Mutating a minibinder against a DUF3806 protein

A methionine on one helix of the DUF3806 domain-containing protein from Dielma fastidiosa marked the meeting point of this binding site, with aromatic side chains from different helices of a 66-residue minibinder gathered around it. All structures and binding changes described here were computed by a predictive model, not measured.

The target sequence: MNQSYYESVRNQFERLRKALQEDGQTVNMCECMFLGYALDCIKLADEEFQFELDGSESSLLQFDEILHAAHLAYQTGELKEADLAEFSKLFAGYAGTVLIQQLGGVWTYAQDAAEHVGPAIDFNGNHLFMVGKMADCIIKDEPYSRFYQWIKENQ

The starting binder: MKKKSFAARFKRFRDFLKNDEWKKFIRPVVLEKIRKVLESDDDDDDEEEKERELRRLLRFERAFFD

A model of the two together, with the target as the first chain:
Amino acid sequence: MNQSYYESVRNQFERLRKALQEDGQTVNMCECMFLGYALDCIKLADEEFQFELDGSESSLLQFDEILHAAHLAYQTGELKEADLAEFSKLFAGYAGTVLIQQLGGVWTYAQDAAEHVGPAIDFNGNHLFMVGKMADCIIKDEPYSRFYQWIKENQ
Amino acid sequence: MKKKSFAARFKRFRDFLKNDEWKKFIRPVVLEKIRKVLESDDDDDDEEEKERELRRLLRFERAFFD
């Protein structure tokens, strides 16, 4: 496990988690949740894949391999719809945390339209619905790093 | 590689996620905030603000803990 990056994310998570317990504190609850999911994703990568997700843009190549593995499990029916939903949040945690750290943005709970409701990253005035994006990558077997590169090039 | 199938790796981690410590910690905090909104000091202080806060908390709880 890359303890340096994991510890950095864990410290950010713990700061928000403690603040969430205090009355009168404004806490970005979506940020807190997706930092927790990012920690889970780093743990999954380390324990089940022996990949070091270190928050770098190059780590997204290994992240893509994990998404591809999730696609294969989905194709066989071994990853059920409820599993897909939960793992999509886990993957959105890492993907979104890296995106924010590298490119900017902020987690929010968006309500753009009837079908565009839920957690998102507010990025340059647009909402990126990362959980849905992870599910899409898994179902269609598409690399997330391609989407990330598009975002980077179209800032 | 081949003996530990991809499904076996996700199955183990899925079980971990159902019992994840950070989720178990945060959900009670959210539920307590919901309970406090429902039991506010005065039952007729600001019904519109109370309803708006409750809706926000319930949407959040549903999104992450369903």

The binder's first helix laid phenylalanines against a hydrophobic patch that included target F49, F87 and L90. Its second and third helices converged on that methionine, target M33, and on nearby Y37. Each mutant was made from the best design so far, called the parent sequence, and compared with it.

W22K, in the second helix, left the binder's predicted stickiness toward the target about the same. The tryptophan had rested against target F13, M33, G36 and Y37 and hydrogen-bonded to D40 and the G36 backbone. Lysine gave up M33 and the backbone bond but formed a salt bridge with D40, which may have compensated. The parent sequence kept W22.

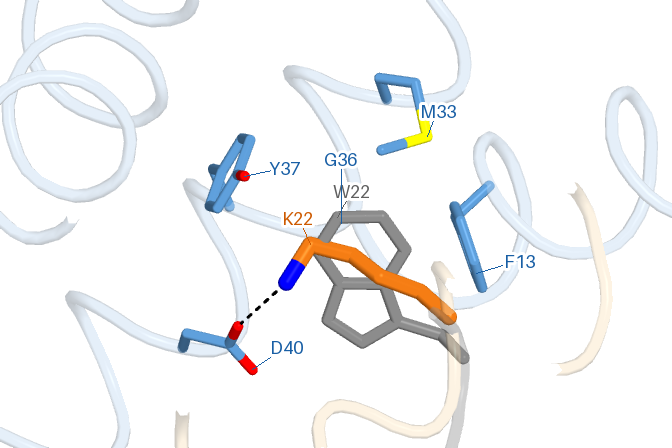
W22K, with the old side chain in gray, the new one in orange, and target F13, M33, G36, Y37 and D40 in blue. Here and below, any dashes link polar atoms that lie close in one sampled model; the description keeps to bonds found in a majority of the models.

Set against the parent sequence, F13Y/K36Y had inferior predicted binding and was dropped. Binder F13, in the first helix, had nestled against target L44, F87 and L90, while K36, in the second, paired with target D23. The mutant could not be placed reliably. A hydroxyl in greasy surroundings or the removal of a salt bridge could have been responsible.

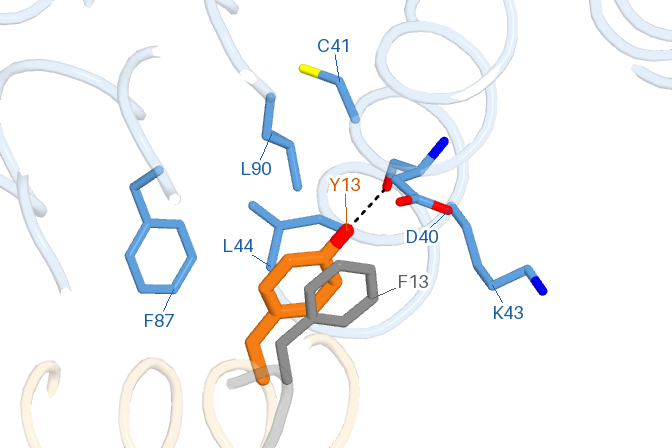
F13Y among target D40, K43, L44, F87 and L90.

D20R/F64L was predicted to associate less readily than the parent sequence, and its position on the target was uncertain. Binder D20, in a loop, had sat near the like charge of target D40, and F64, in the third helix, had touched target C30, M33, F34, Y37 and P119. Leucine may have filled that space poorly, although the loop mutation could also have been at fault.

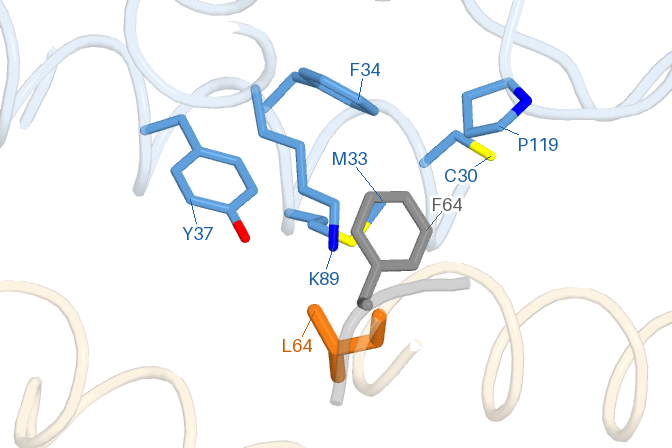
F64L with target C30, M33, F34, Y37 and P119.

F10Q/K36A appeared to compromise modelled binding, leaving no dependable structure. Binder F10, in the first helix, had occupied a pocket lined by target F49, A69, A70, L79, F87 and F91. A polar amide probably suited that pocket badly, but alanine also removed the charge that had paired with target D23.

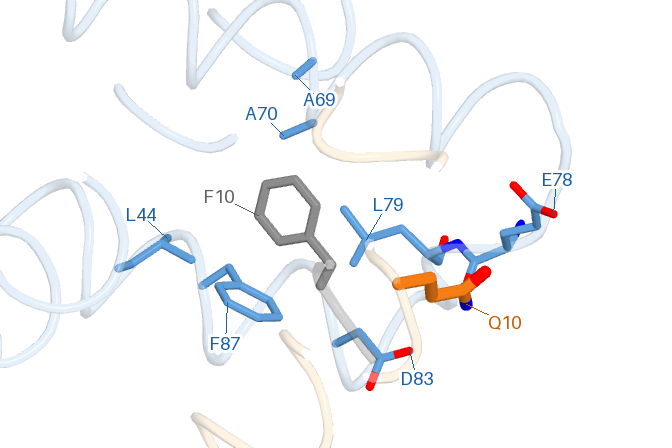
F10Q laid onto the earlier design's pose, near target A69, A70, L79 and F87.

R9K, in the first helix, made the binder stickier toward the target in the prediction. Both arginine and lysine lay against target E48 and F49 and donated a hydrogen bond to the E48 backbone, so the contacts did not explain the gain. This mutant became the parent sequence.

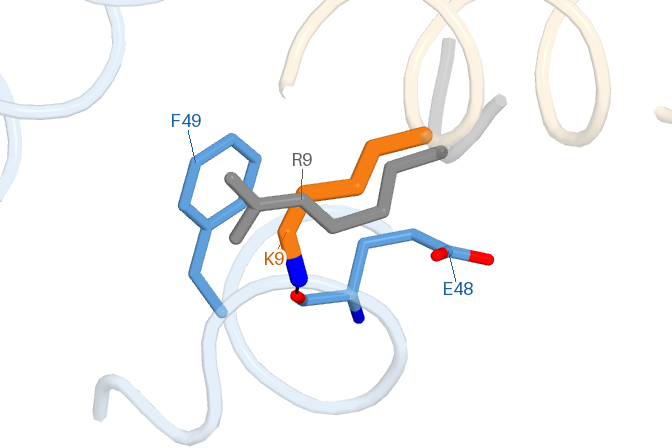
R9K beside target E48 and F49.

Compared with that new parent sequence, K9R/V30Q showed far inferior computed binding and no trustworthy pose. It undid the previous gain and changed a second-helix valine that had no stable contact with the target. Glutamine might have disturbed the binder's own packing, but its effect was not tested alone.

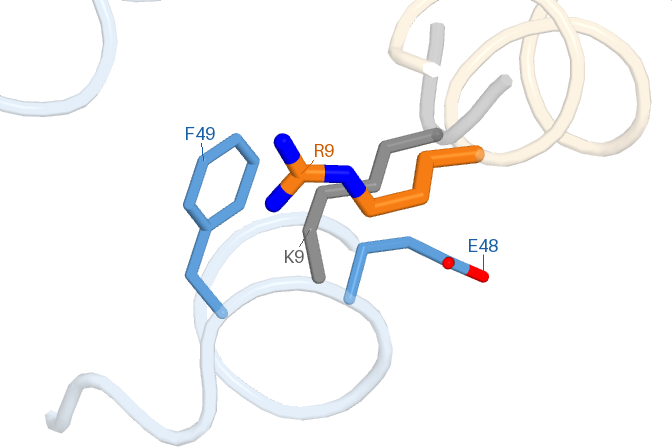
K9R next to target E48 and F49.

F25V/R56Q was expected to associate about as readily as the parent sequence and was not kept. In the second helix, F25 had only grazed target R17, whereas valine settled against it. In the third, R56 had brushed target M29, and glutamine found no lasting partner. Neither original side chain seemed to be contributing much.

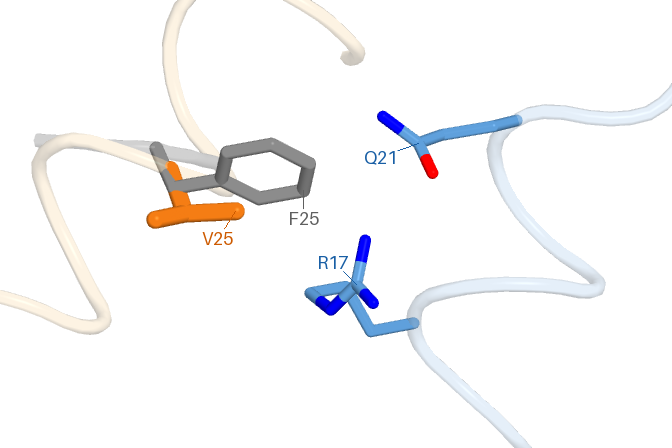
F25V with target R17 and Q21.

K9N appeared to damage predicted binding severely, and the binder could no longer be positioned with confidence. Lysine and arginine had both stretched along target E48 and F49 to reach the E48 backbone. Asparagine, shorter and uncharged, probably could not do the same beside this acidic residue. K9 stayed.

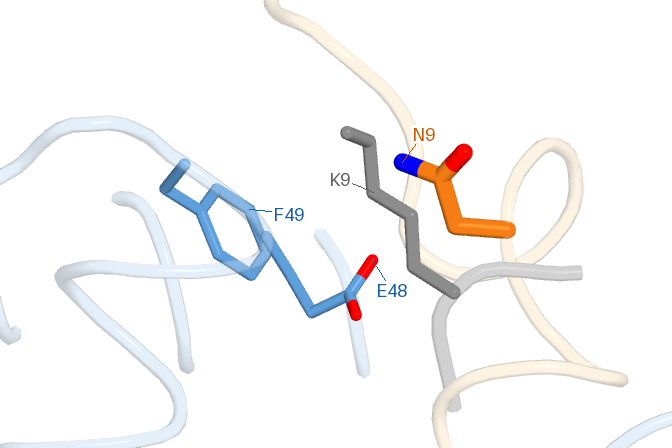
K9N alongside target E48 and F49.

F16Y, in the first helix, rendered the modelled binder neither more nor less sticky. Either ring leaned on target K43, and although a few contacts shifted elsewhere, there seemed to be room for the hydroxyl. The parent sequence was unchanged.

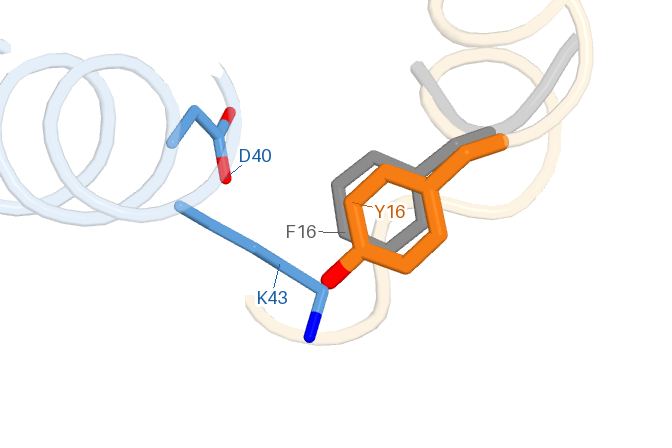
F16Y near target D40 and K43.

When D20L was weighed against the parent sequence, its predicted binding was inferior. Removing a negative charge near target D40 should have eased repulsion, so the old contacts did not explain the result, and no reliable new ones were available. The aspartate may have helped shape the binder's loop, which would also fit the earlier loss with D20R/F64L.

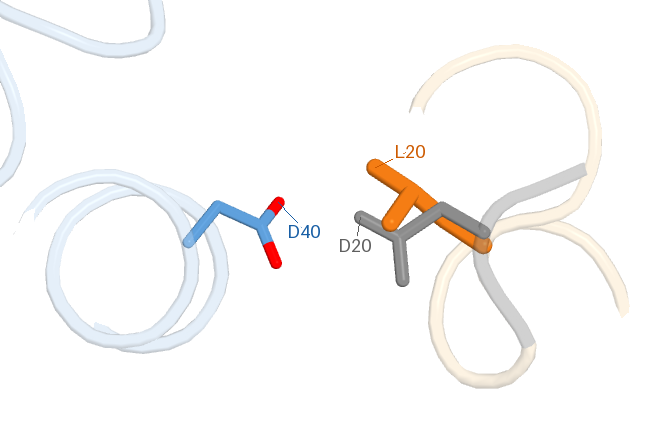
D20L opposite target D40.

The F10M mutant was computed to associate less readily and had no well-defined placement. Methionine kept the position hydrophobic but lacked the flat, rigid ring that had fitted among target F49, I66, L79, F87 and F91. The pocket apparently depended on shape as well as greasiness.

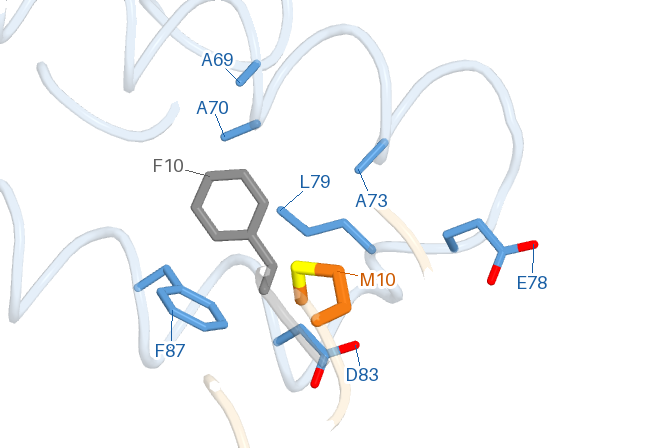
F10M among target A69, A70, A73, L79 and F87.

F25H appeared neutral for predicted binding and was not adopted. Phenylalanine had made only glancing contact with target R17, and histidine made none that persisted, so there was probably little to lose.

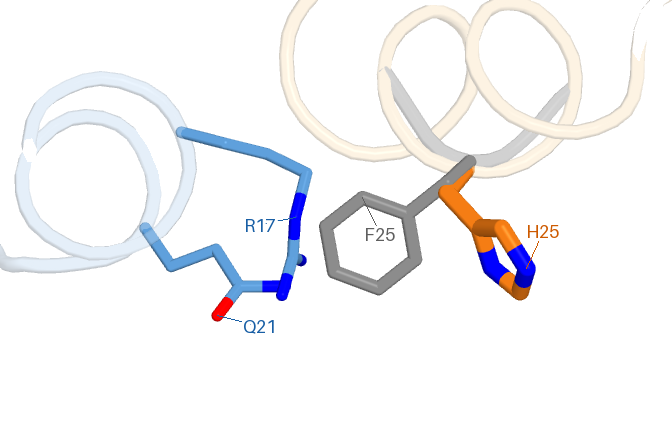
F25H beside target R17 and Q21.

F10W/W22L made the binder far less sticky in the model, with no credible pose. Tryptophan may have been too bulky for the pocket around binder F10, while a leucine side chain at position 22 could not hydrogen-bond to target D40 or the G36 backbone. Either mutation, or both, could have caused the loss.

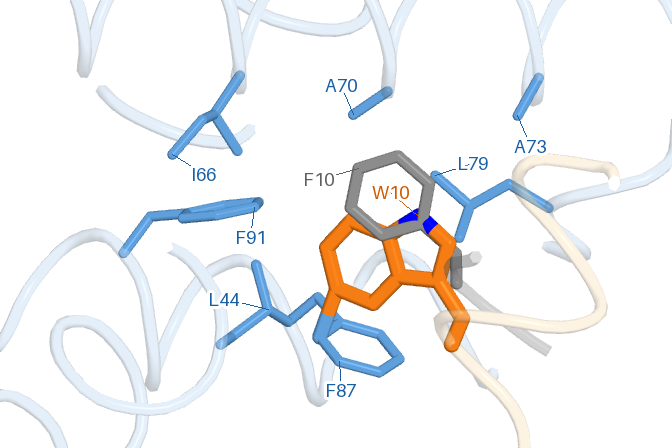
F10W with target L44, I66, A70, L79, F87 and F91.

Set beside the parent sequence, F25E/A63T had far superior predicted binding. Glutamate turned a marginal contact with target R17 into a salt bridge. In the third helix, threonine kept alanine's backbone hydrogen bond to target K89, added a hydrogen bond to Y109, and fitted against Y109 and P119. Nearby, binder R59 gained a backbone hydrogen bond to target Y109. Both mutations offered plausible benefits that could not be separated, and both were carried forward.

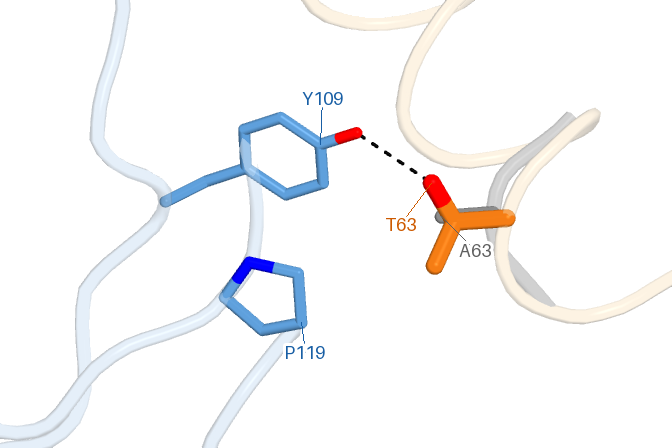
A63T with target Y109 and P119.

R56F/R59L, both in the third helix, was predicted to associate more readily than the updated parent sequence. Binder position 56 exchanged contact with target Q111 for packing against M29 and Y109. Leucine at 59 lost arginine's hydrogen bond to target Q111 but kept the backbone bond to Y109 and lay against Y109, Q111 and V117. Nonpolar side chains seemed to suit this surface, and the pair joined the parent sequence.

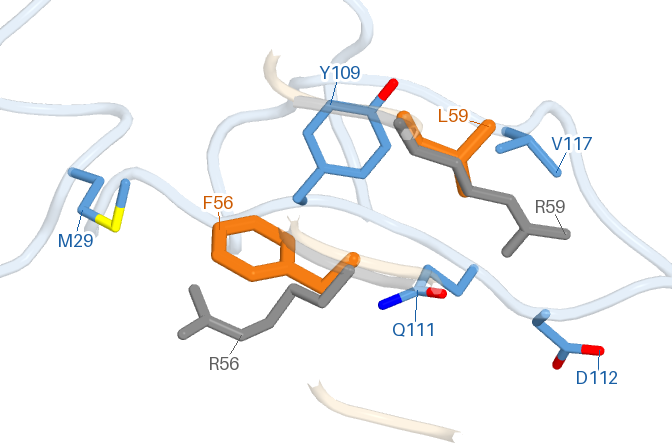
R56F and R59L with target M29, Y109, Q111 and V117.

F56I/F64W appeared to weaken computed binding greatly. Isoleucine still reached target M29 but no longer Y109, and tryptophan held none of phenylalanine's contacts with target M33, F34, Y37 and P119. The salt bridge from binder E25 to target R17 also disappeared. The larger ring may not have fitted, though the mutation at 56 could have shared the blame.

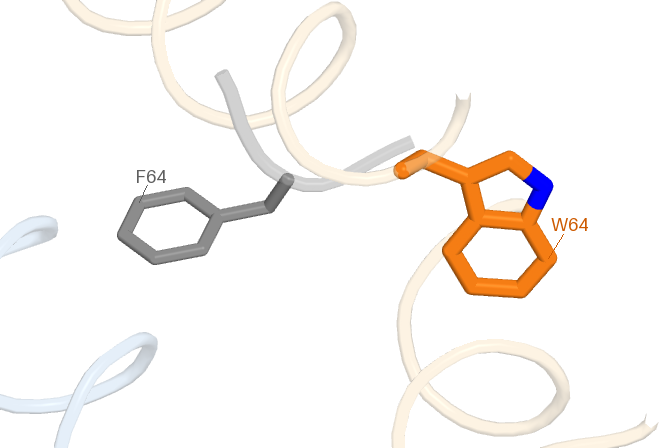
F64W, with the old binder laid onto the new pose and no target residue near enough to draw.

L59S left the binder about as sticky as before in the prediction. Serine gave up packing against target Q111 and V117 but preserved the backbone hydrogen bond to Y109 and added another hydrogen bond to that residue. A polar contact may have offset the lost packing. The parent sequence retained L59.

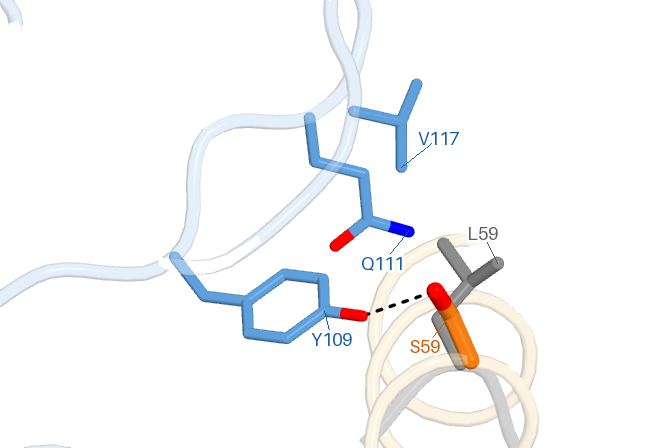
L59S near target Y109, Q111 and V117.

Judged against the parent sequence, K9R/F16Y was essentially indistinguishable in modelled binding and was not kept. Arginine reproduced lysine's contacts with target E48 and F49, while tyrosine added a hydrogen bond to target K43. Arginine was thus tolerated here, hinting that V30Q had contributed to the large loss with K9R/V30Q, although the surrounding sequence had since changed.

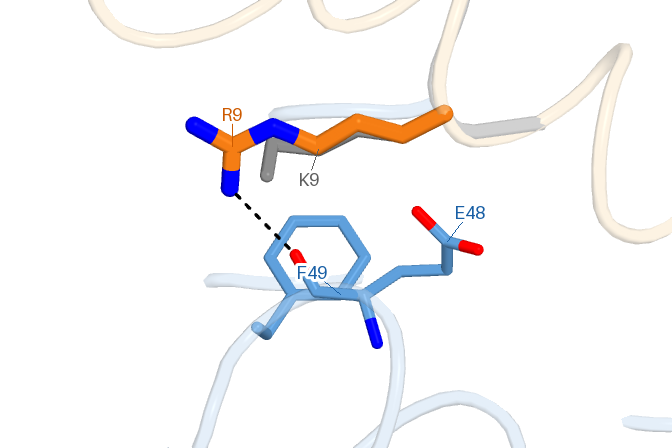
K9R with target E48 and F49.

The best design overall was R9K/F25E/R56F/R59L/A63T. It had a confidently modelled interface and was predicted to bind far better than the starting binder.

Its sequence: MKKKSFAAKFKRFRDFLKNDEWKKEIRPVVLEKIRKVLESDDDDDDEEEKERELRFLLLFERTFFD

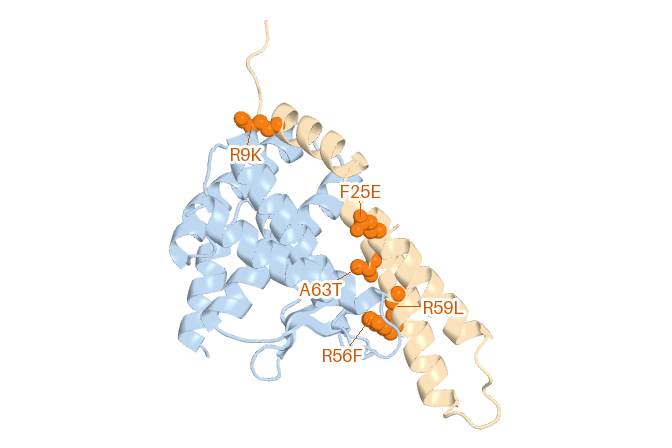
The whole final complex, with the target in pale blue, the binder in pale orange, and side chains that differ from the start as orange spheres.

Taken together, the predictions favored a binder with closely fitted aromatic side chains and complementary charges around them. On the first helix, that meant phenylalanine at 10 and 13 for the hydrophobic patch around target F87, and a long, positive side chain at 9, preferably lysine, beside target E48. On the second helix, position 22 could be tryptophan or lysine, both of which combined packing with a polar bond to target D40. On the third, phenylalanine at 64 suited the surface formed by target M33, F34 and Y37.

The largest predicted gain came from combining glutamate at 25, facing target R17, with threonine at 63, against target Y109. Phenylalanine at 56 together with leucine at 59 added more around that same tyrosine, although serine served about as well at 59.

The predictions argued against methionine at binder position 10, asparagine at 9 and leucine in place of the loop aspartate at 20. With less certainty, because these mutations came in pairs, they also disfavored making F10, F13 or F64 larger, changing F10 to a polar residue, putting leucine at 22 or 64, and replacing V30 or K36.